Mutating a nanobody against Eimeriidae thioredoxin

The target is thioredoxin from Eimeriidae: MPSQLVKSAQEYDAATQEGTVVVTFFATWNGPSRQIKPFVEEQSNKKEYANFKFVQVDADECPELTEREDVSSMPTLKIYKNGKCIQNLAGANVNTVSECLKKLIQAN

The starting nanobody, numbered sequentially along its chain like the target: QVQLQESGGGLVQPGGSLRLSCAASGDISSIEAMGWYRQSPGKQRELVATIASDGSTRHVYSVKGRFTISRENAKNAWYLQMNSLKPEDTGVYYCHAWGRGFRRSWGQGTQVTVSS

In silico complex, binder last:
Amino acid sequence: MPSQLVKSAQEYDAATQEGTVVVTFFATWNGPSRQIKPFVEEQSNKKEYANFKFVQVDADECPELTEREDVSSMPTLKIYKNGKCIQNLAGANVNTVSECLKKLIQAN
Amino acid sequence: QVQLQESGGGLVQPGGSLRLSCAASGDISSIEAMGWYRQSPGKQRELVATIASDGSTRHVYSVKGRFTISRENAKNAWYLQMNSLKPEDTGVYYCHAWGRGFRRSWGQGTQVTVSS
């Protein structure tokens, strides 16, 4: 499924309430963020992740939300399961994201 | 830590211009990106423009072509040049910095009022 770009804390809270949600915090001026965004979008379209909801947050557009979620590195990946944050990957990269998603499937 | 102080706000007629300034002090070398945000009464702060340490800029659609973010290298100052001002540009304008380790700093805000 295509990822959802949330624009507010209210949208974020609604988007992360149910199911397995993969959230990517990014900044457009940040080199690693530019690398990780297309990779995460590619993952979101894979059959094995069809049950996951992918969400993106632009740190510049949502500064208060980014502060509230204690995001201190870009990019940061957060995994929610039924409203609870179960994983936080600060300074995420292609390898750590790939491993995280594979483990998330296996832990089912 | 970085401290930020805005100046240059005021009352202006539609079609007029203002130049906002943001003076930075403290650990200035840690700044990786600066932004201007604005807040209308009863709304959340919204992004206006950003400038990264490499000089690349971003302006949101509603201000593109009218506002320009810039940096004065010698002064550790950032600016928002605001041209062709409209009543909908009214709000409190905040300077914002992302520092190394992605620590953020906010200025206190400066009021911009555009009214006929």

Every structure here is computed, and every effect comes from comparing predicted interfaces rather than from measurement.

The first candidate makes T50->Y, W98->L and G101->I in the binder, and the predicted effect on binding is unfavorable. No reliable pose emerges, so only the old contacts can guide us. T50 in CDR2 rests against the target's D60. In CDR3, W98 lies against the target's W29, A59 and M74 and hydrogen bonds to D60, while G101 only grazes S72. Leucine cannot make that hydrogen bond, which may contribute. The starting design remains the incumbent.

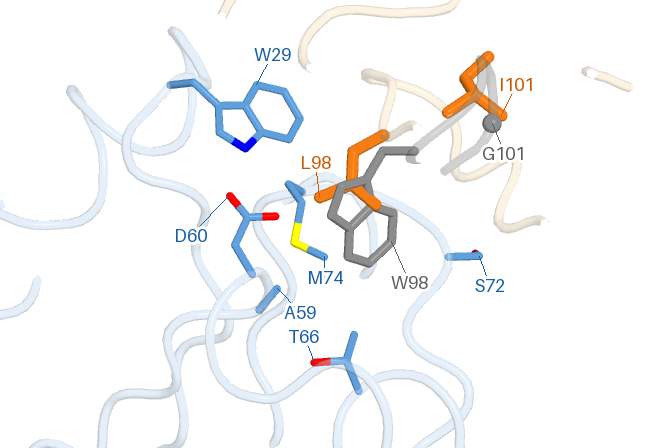
W98->L and G101->I near the target's W29, D60, S72 and M74, with old side chains in gray, new ones in orange and target residues in blue. Each close-up shows one of several predicted models, with close polar atoms joined by dashes; the text follows the consensus of the predictions, so the two can differ.

Introducing E32->K, A33->I and R104->N into the binder sharply lowers its predicted affinity, and the complex is again uncertain. In the incumbent's CDR1, E32 brushes the target's W29 and A33 sits against it. R104 in CDR3 hydrogen bonds to the backbone of the target's P63 and leans on T66 and E67. Isoleucine may crowd W29, or asparagine may be too short to reach P63.

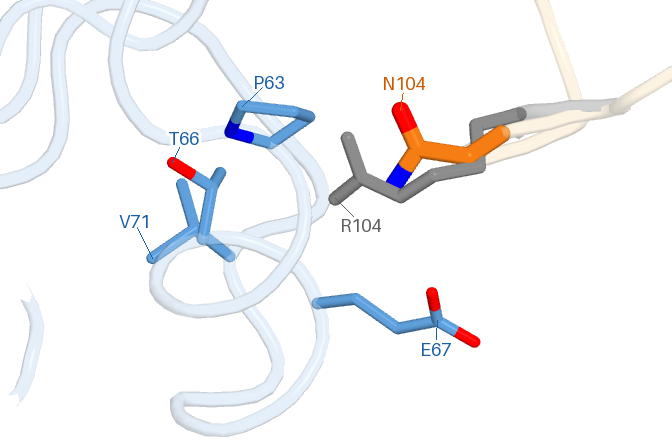
R104->N, laid onto the incumbent's pose, near the target's P63, T66 and E67.

Under A33->L and F102->S, the modelled affinity moves steeply downward, with no dependable pose. The binder's F102, in CDR3, normally covers the target's W29, S72, S73 and M74. Serine would give up most of that greasy contact, while leucine adds bulk where a small alanine meets W29. Either could be responsible.

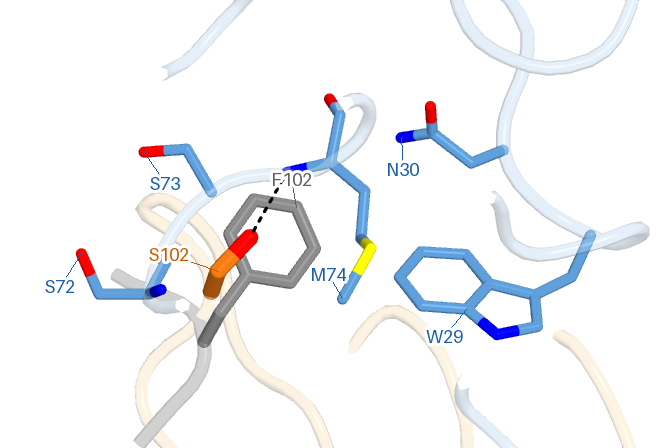
F102->S beside the target's W29, S72, S73 and M74.

If R58->Y and G101->K are introduced, binding is predicted to weaken greatly. The binder's R58, in CDR2, forms salt bridges with the target's D58 and E61, and tyrosine has no positive charge to offer those acids. That looks costlier than altering the marginal contact at 101, though the candidate has no trustworthy pose to confirm it.

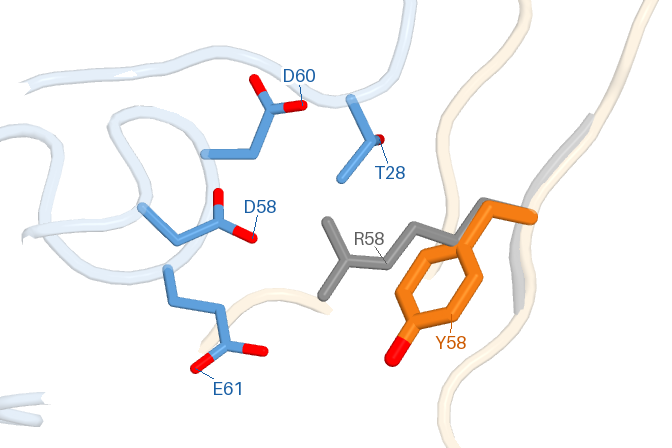
R58->Y, overlaid on the incumbent's pose, near the target's D58, D60 and E61.

Pairing R58->E with F102->P is predicted to be strongly unfavorable, and the binder finds no settled position. Glutamate would bring a negative charge to the acids that arginine pairs with. Proline would remove the ring covering the target's W29 and M74 and constrain the CDR3 backbone. Both are plausible causes.

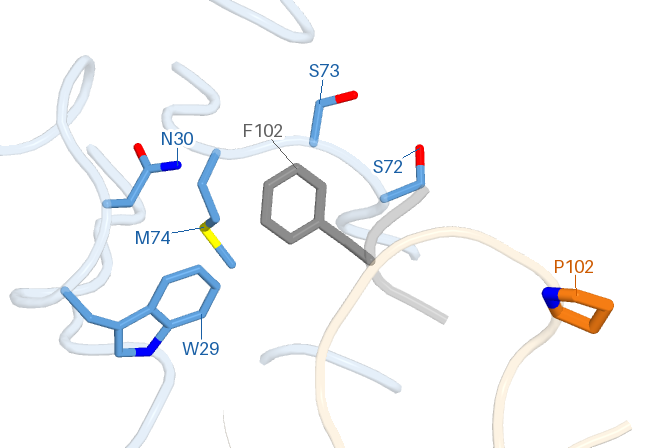
F102->P, placed on the incumbent's pose, beside the target's W29, S73 and M74.

Introducing A33->V, W98->M and G101->Y keeps the predicted affinity about where it is. V33 still meets the target's W29, and Y101 skims S72 just as glycine does. M98 holds on to W29 but gives up A59, M74 and the hydrogen bond to D60, while the binder's R104 trades packing on E67 for packing on P63. That hydrogen bond is apparently dispensable in this combination, perhaps because flexible, nonpolar methionine still suits W29. With no gain, the incumbent stays.

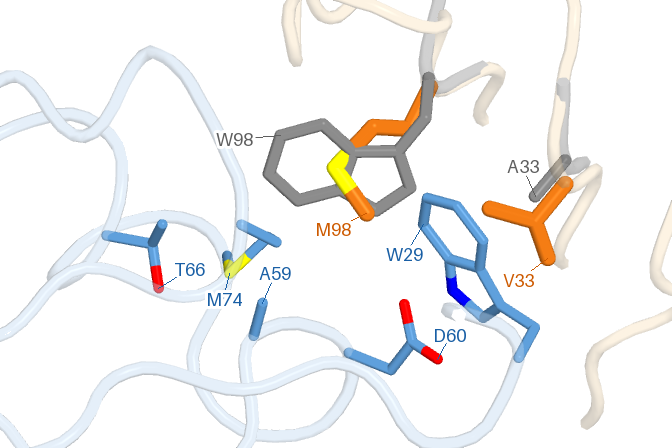
W98->M and A33->V around the target's W29, A59, D60 and M74.

Under R58->L and F102->Y, the computed affinity drops a long way, and no convincing pose remains. Leucine cannot form salt bridges with the target's D58 and E61. Tyrosine keeps the ring at 102 but adds a hydroxyl that needs room and a polar partner. Since the charge at 58 disappears too, tyrosine's own effect is unclear.

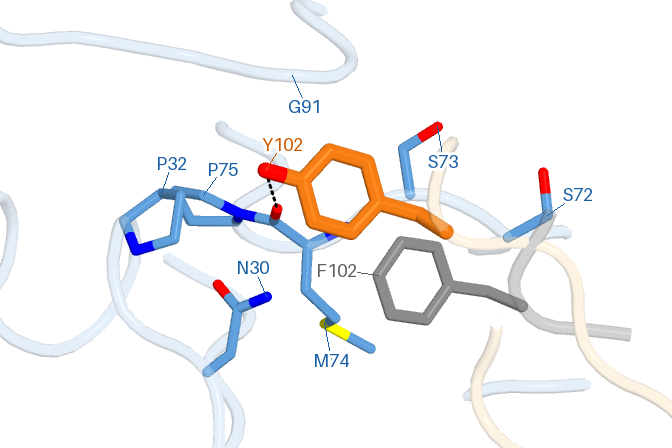
F102->Y near the target's N30, S72, S73 and M74.

If T50->K and R58->V go into the binder, binding is expected to weaken. This time there is a pose to read. K50 gains a salt bridge with the target's D60 and touches W29, but V58 makes no stable contact, so the links to D58 and E61 are gone. Elsewhere, the binder's framework residue L47 leaves D60, and R104 gains a hydrogen bond to the backbone of the target's V71. A positive charge at 50 does not seem to make up for losing the one at 58.

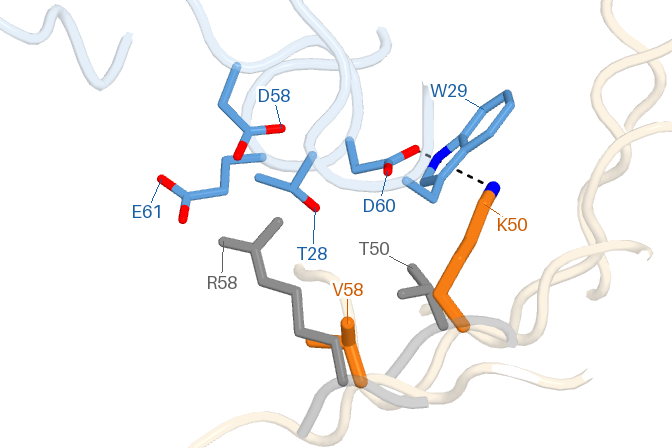
T50->K and R58->V facing the target's W29, D58, D60 and E61.

The combination of E32->D, A33->P and R104->Q is predicted to be favorable. D32 still only brushes the target's W29, and compact P33 packs against it as alanine did. Q104 keeps the hydrogen bond to the backbone of P63 and now rests on that residue instead of T66 and E67, so glutamine appears able to do this job without a charge. The binder's R58 adds a salt bridge with D60, while T50 eases away from D60 and A52 from W29. No single mutation can take the credit, and all three carry forward into the new incumbent.

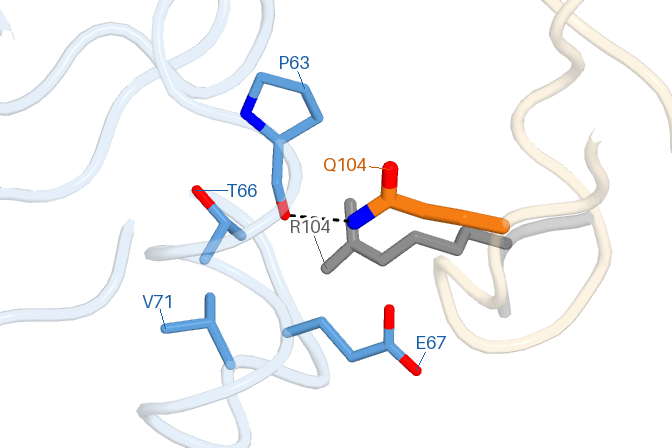
R104->Q beside the target's P63, T66 and E67.

Introducing G101->I, F102->D and Q104->N into this incumbent lowers its predicted affinity drastically and leaves the pose unresolved. Aspartate would put a charge against the target's W29 and M74, where shedding its water is likely to be costly. Asparagine, a carbon shorter than glutamine, may also miss the backbone of P63.

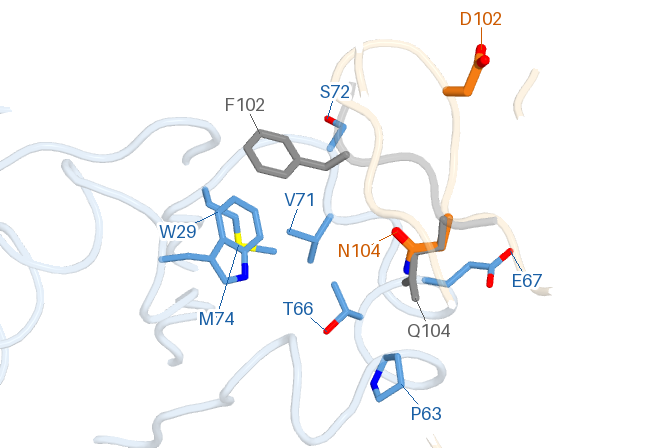
F102->D and Q104->N, laid onto the incumbent's pose, near the target's W29, P63 and M74.

Under R58->H and G101->A, the predicted affinity moves downward. A101 grazes the target's S72 much as before. H58, shorter than arginine and mostly uncharged at neutral pH, has no lasting contact, so the salt bridges with D58, D60 and E61 vanish. One between the binder's framework R45 and the target's E64 also goes. Lost charge pairing is the likeliest explanation.

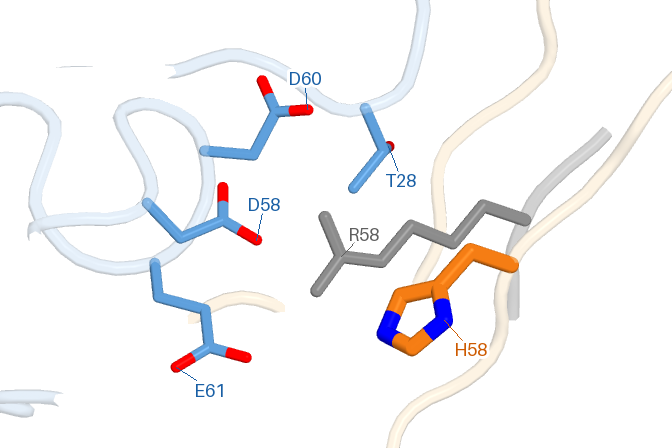
R58->H opposite the target's D58, D60 and E61.

If R58->L, G101->N and F102->Y are introduced, binding is predicted to become much weaker, with no reliable pose. The mutations at 58 and 102 repeat an earlier pair, and neither the new background nor asparagine at 101 rescues them. The target's acidic loop again loses its arginine partner, which again obscures the effect of tyrosine.

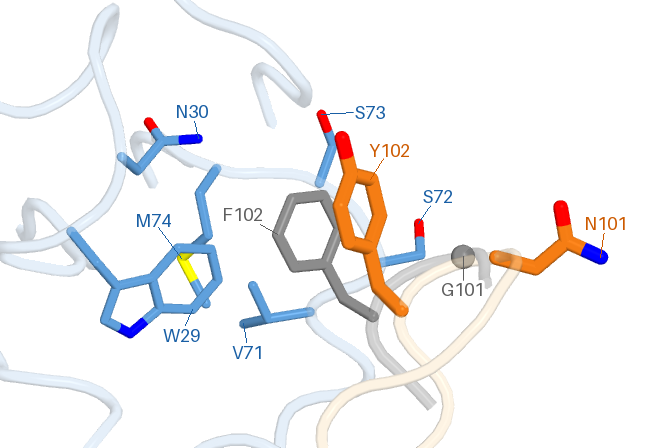
F102->Y and G101->N, overlaid on the incumbent's pose, near the target's W29, S72, S73 and M74.

W98->I together with F102->N comes out as highly unfavorable in the prediction, and the binder cannot be placed with confidence. The incumbent's W98 packs against the target's W29, A59 and T66 and hydrogen bonds to D60, while F102 also touches W29. Swapping both rings for smaller side chains, one of them polar, probably strips away much of the cover around that tryptophan.

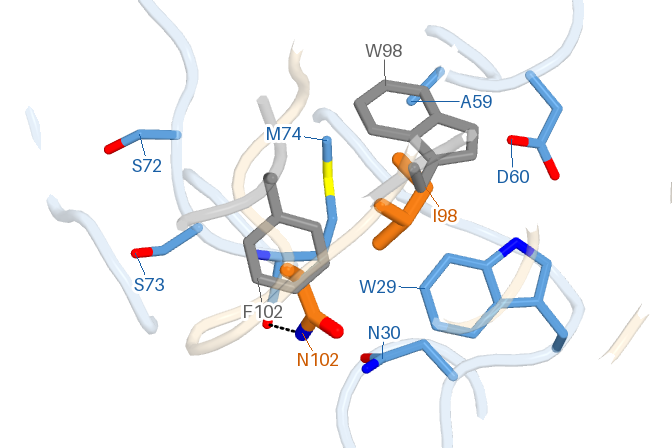
F102->N and W98->I around the target's W29, A59, D60 and M74.

Introducing W98->Y and Q104->R lowers the modelled affinity severely, and the pose becomes uncertain. Arginine at 104 already reaches the target's P63 in the starting design, so suspicion falls more on tyrosine, although the background has changed. Its rigid ring may fit against W29 and A59 less well than tryptophan or pliable methionine.

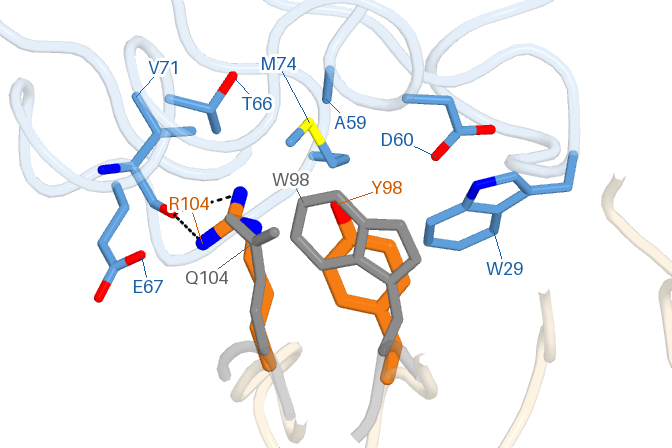
W98->Y and Q104->R near the target's W29, A59, D60 and T66.

Under T50->L, R58->D and F102->V, the expected affinity falls far, again without a credible pose. Leucine brings a nonpolar group near the target's D60, which T50 only just touches, and aspartate would probably be repelled by D58, D60 and E61. Valine is hydrophobic but may be too short to span the surface from W29 to M74.

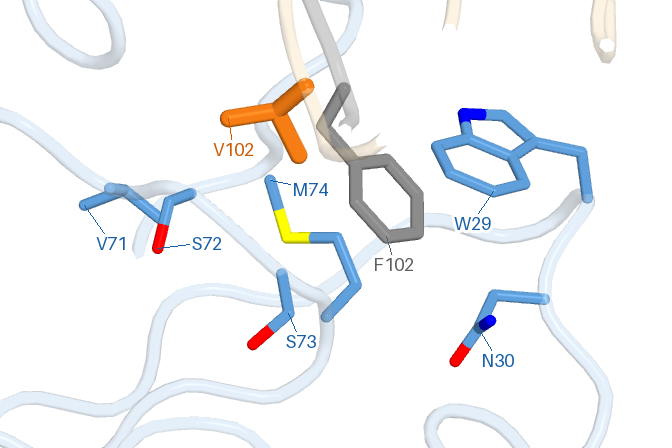
F102->V beside the target's W29, S72, S73 and M74.

If P33->A and F102->L are introduced, binding is predicted to improve greatly. A33, the original residue, packs against the target's W29 as proline does. L102 keeps phenylalanine's contacts with W29, S72, S73 and M74 and adds V71. The binder's D32 also settles against W29, T50 returns to D60, and W98 reaches P63. Leucine may fit this surface more snugly than a flat ring, though its effect is not separated from the reversion at 33. Both mutations are kept.

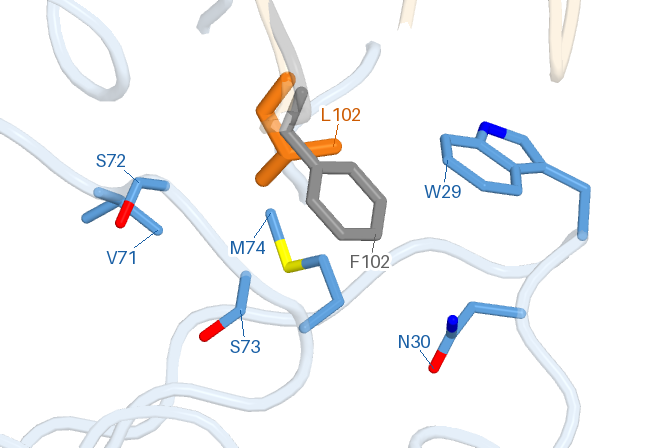
F102->L against the target's W29, V71, S72, S73 and M74.

This candidate is the best overall, with a confidently modelled interface and much stronger predicted binding than the start. It differs from the starting design by E32->D, F102->L and R104->Q: QVQLQESGGGLVQPGGSLRLSCAASGDISSIDAMGWYRQSPGKQRELVATIASDGSTRHVYSVKGRFTISRENAKNAWYLQMNSLKPEDTGVYYCHAWGRGLRQSWGQGTQVTVSS

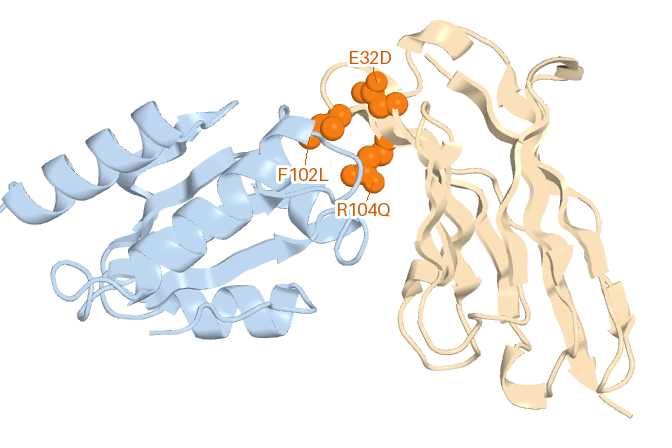
The final complex, with the target in pale blue, the binder in pale orange and the side chains that differ from the start as orange spheres.

The predictions favor a binder that surrounds the target's W29 and the neighboring stretch from V71 to M74 with well-fitted, mostly nonpolar side chains. That means leucine or phenylalanine at binder position 102, tryptophan at 98 (methionine is tolerated in one combination), and something compact such as alanine at 33, alongside D32 and A52. Position 101 contributes little contact.

For the target's acidic D58, D60 and E61, they favor arginine at binder position 58, since every candidate that replaces it fares worse. In the best design, the binder's Y37, L47, T50 and W98 gather around D60, and R45 pairs with E64. The target's P63 is met by the binder's Y37, W98 and W106, and by glutamine at 104, which is long enough to hydrogen bond to its backbone.

The changes to avoid, as far as mutations tested in groups can tell, are a neutral or acidic residue at 58, a polar, charged or undersized one at 102, leucine or isoleucine at 33, those two or tyrosine at 98, and asparagine at 104.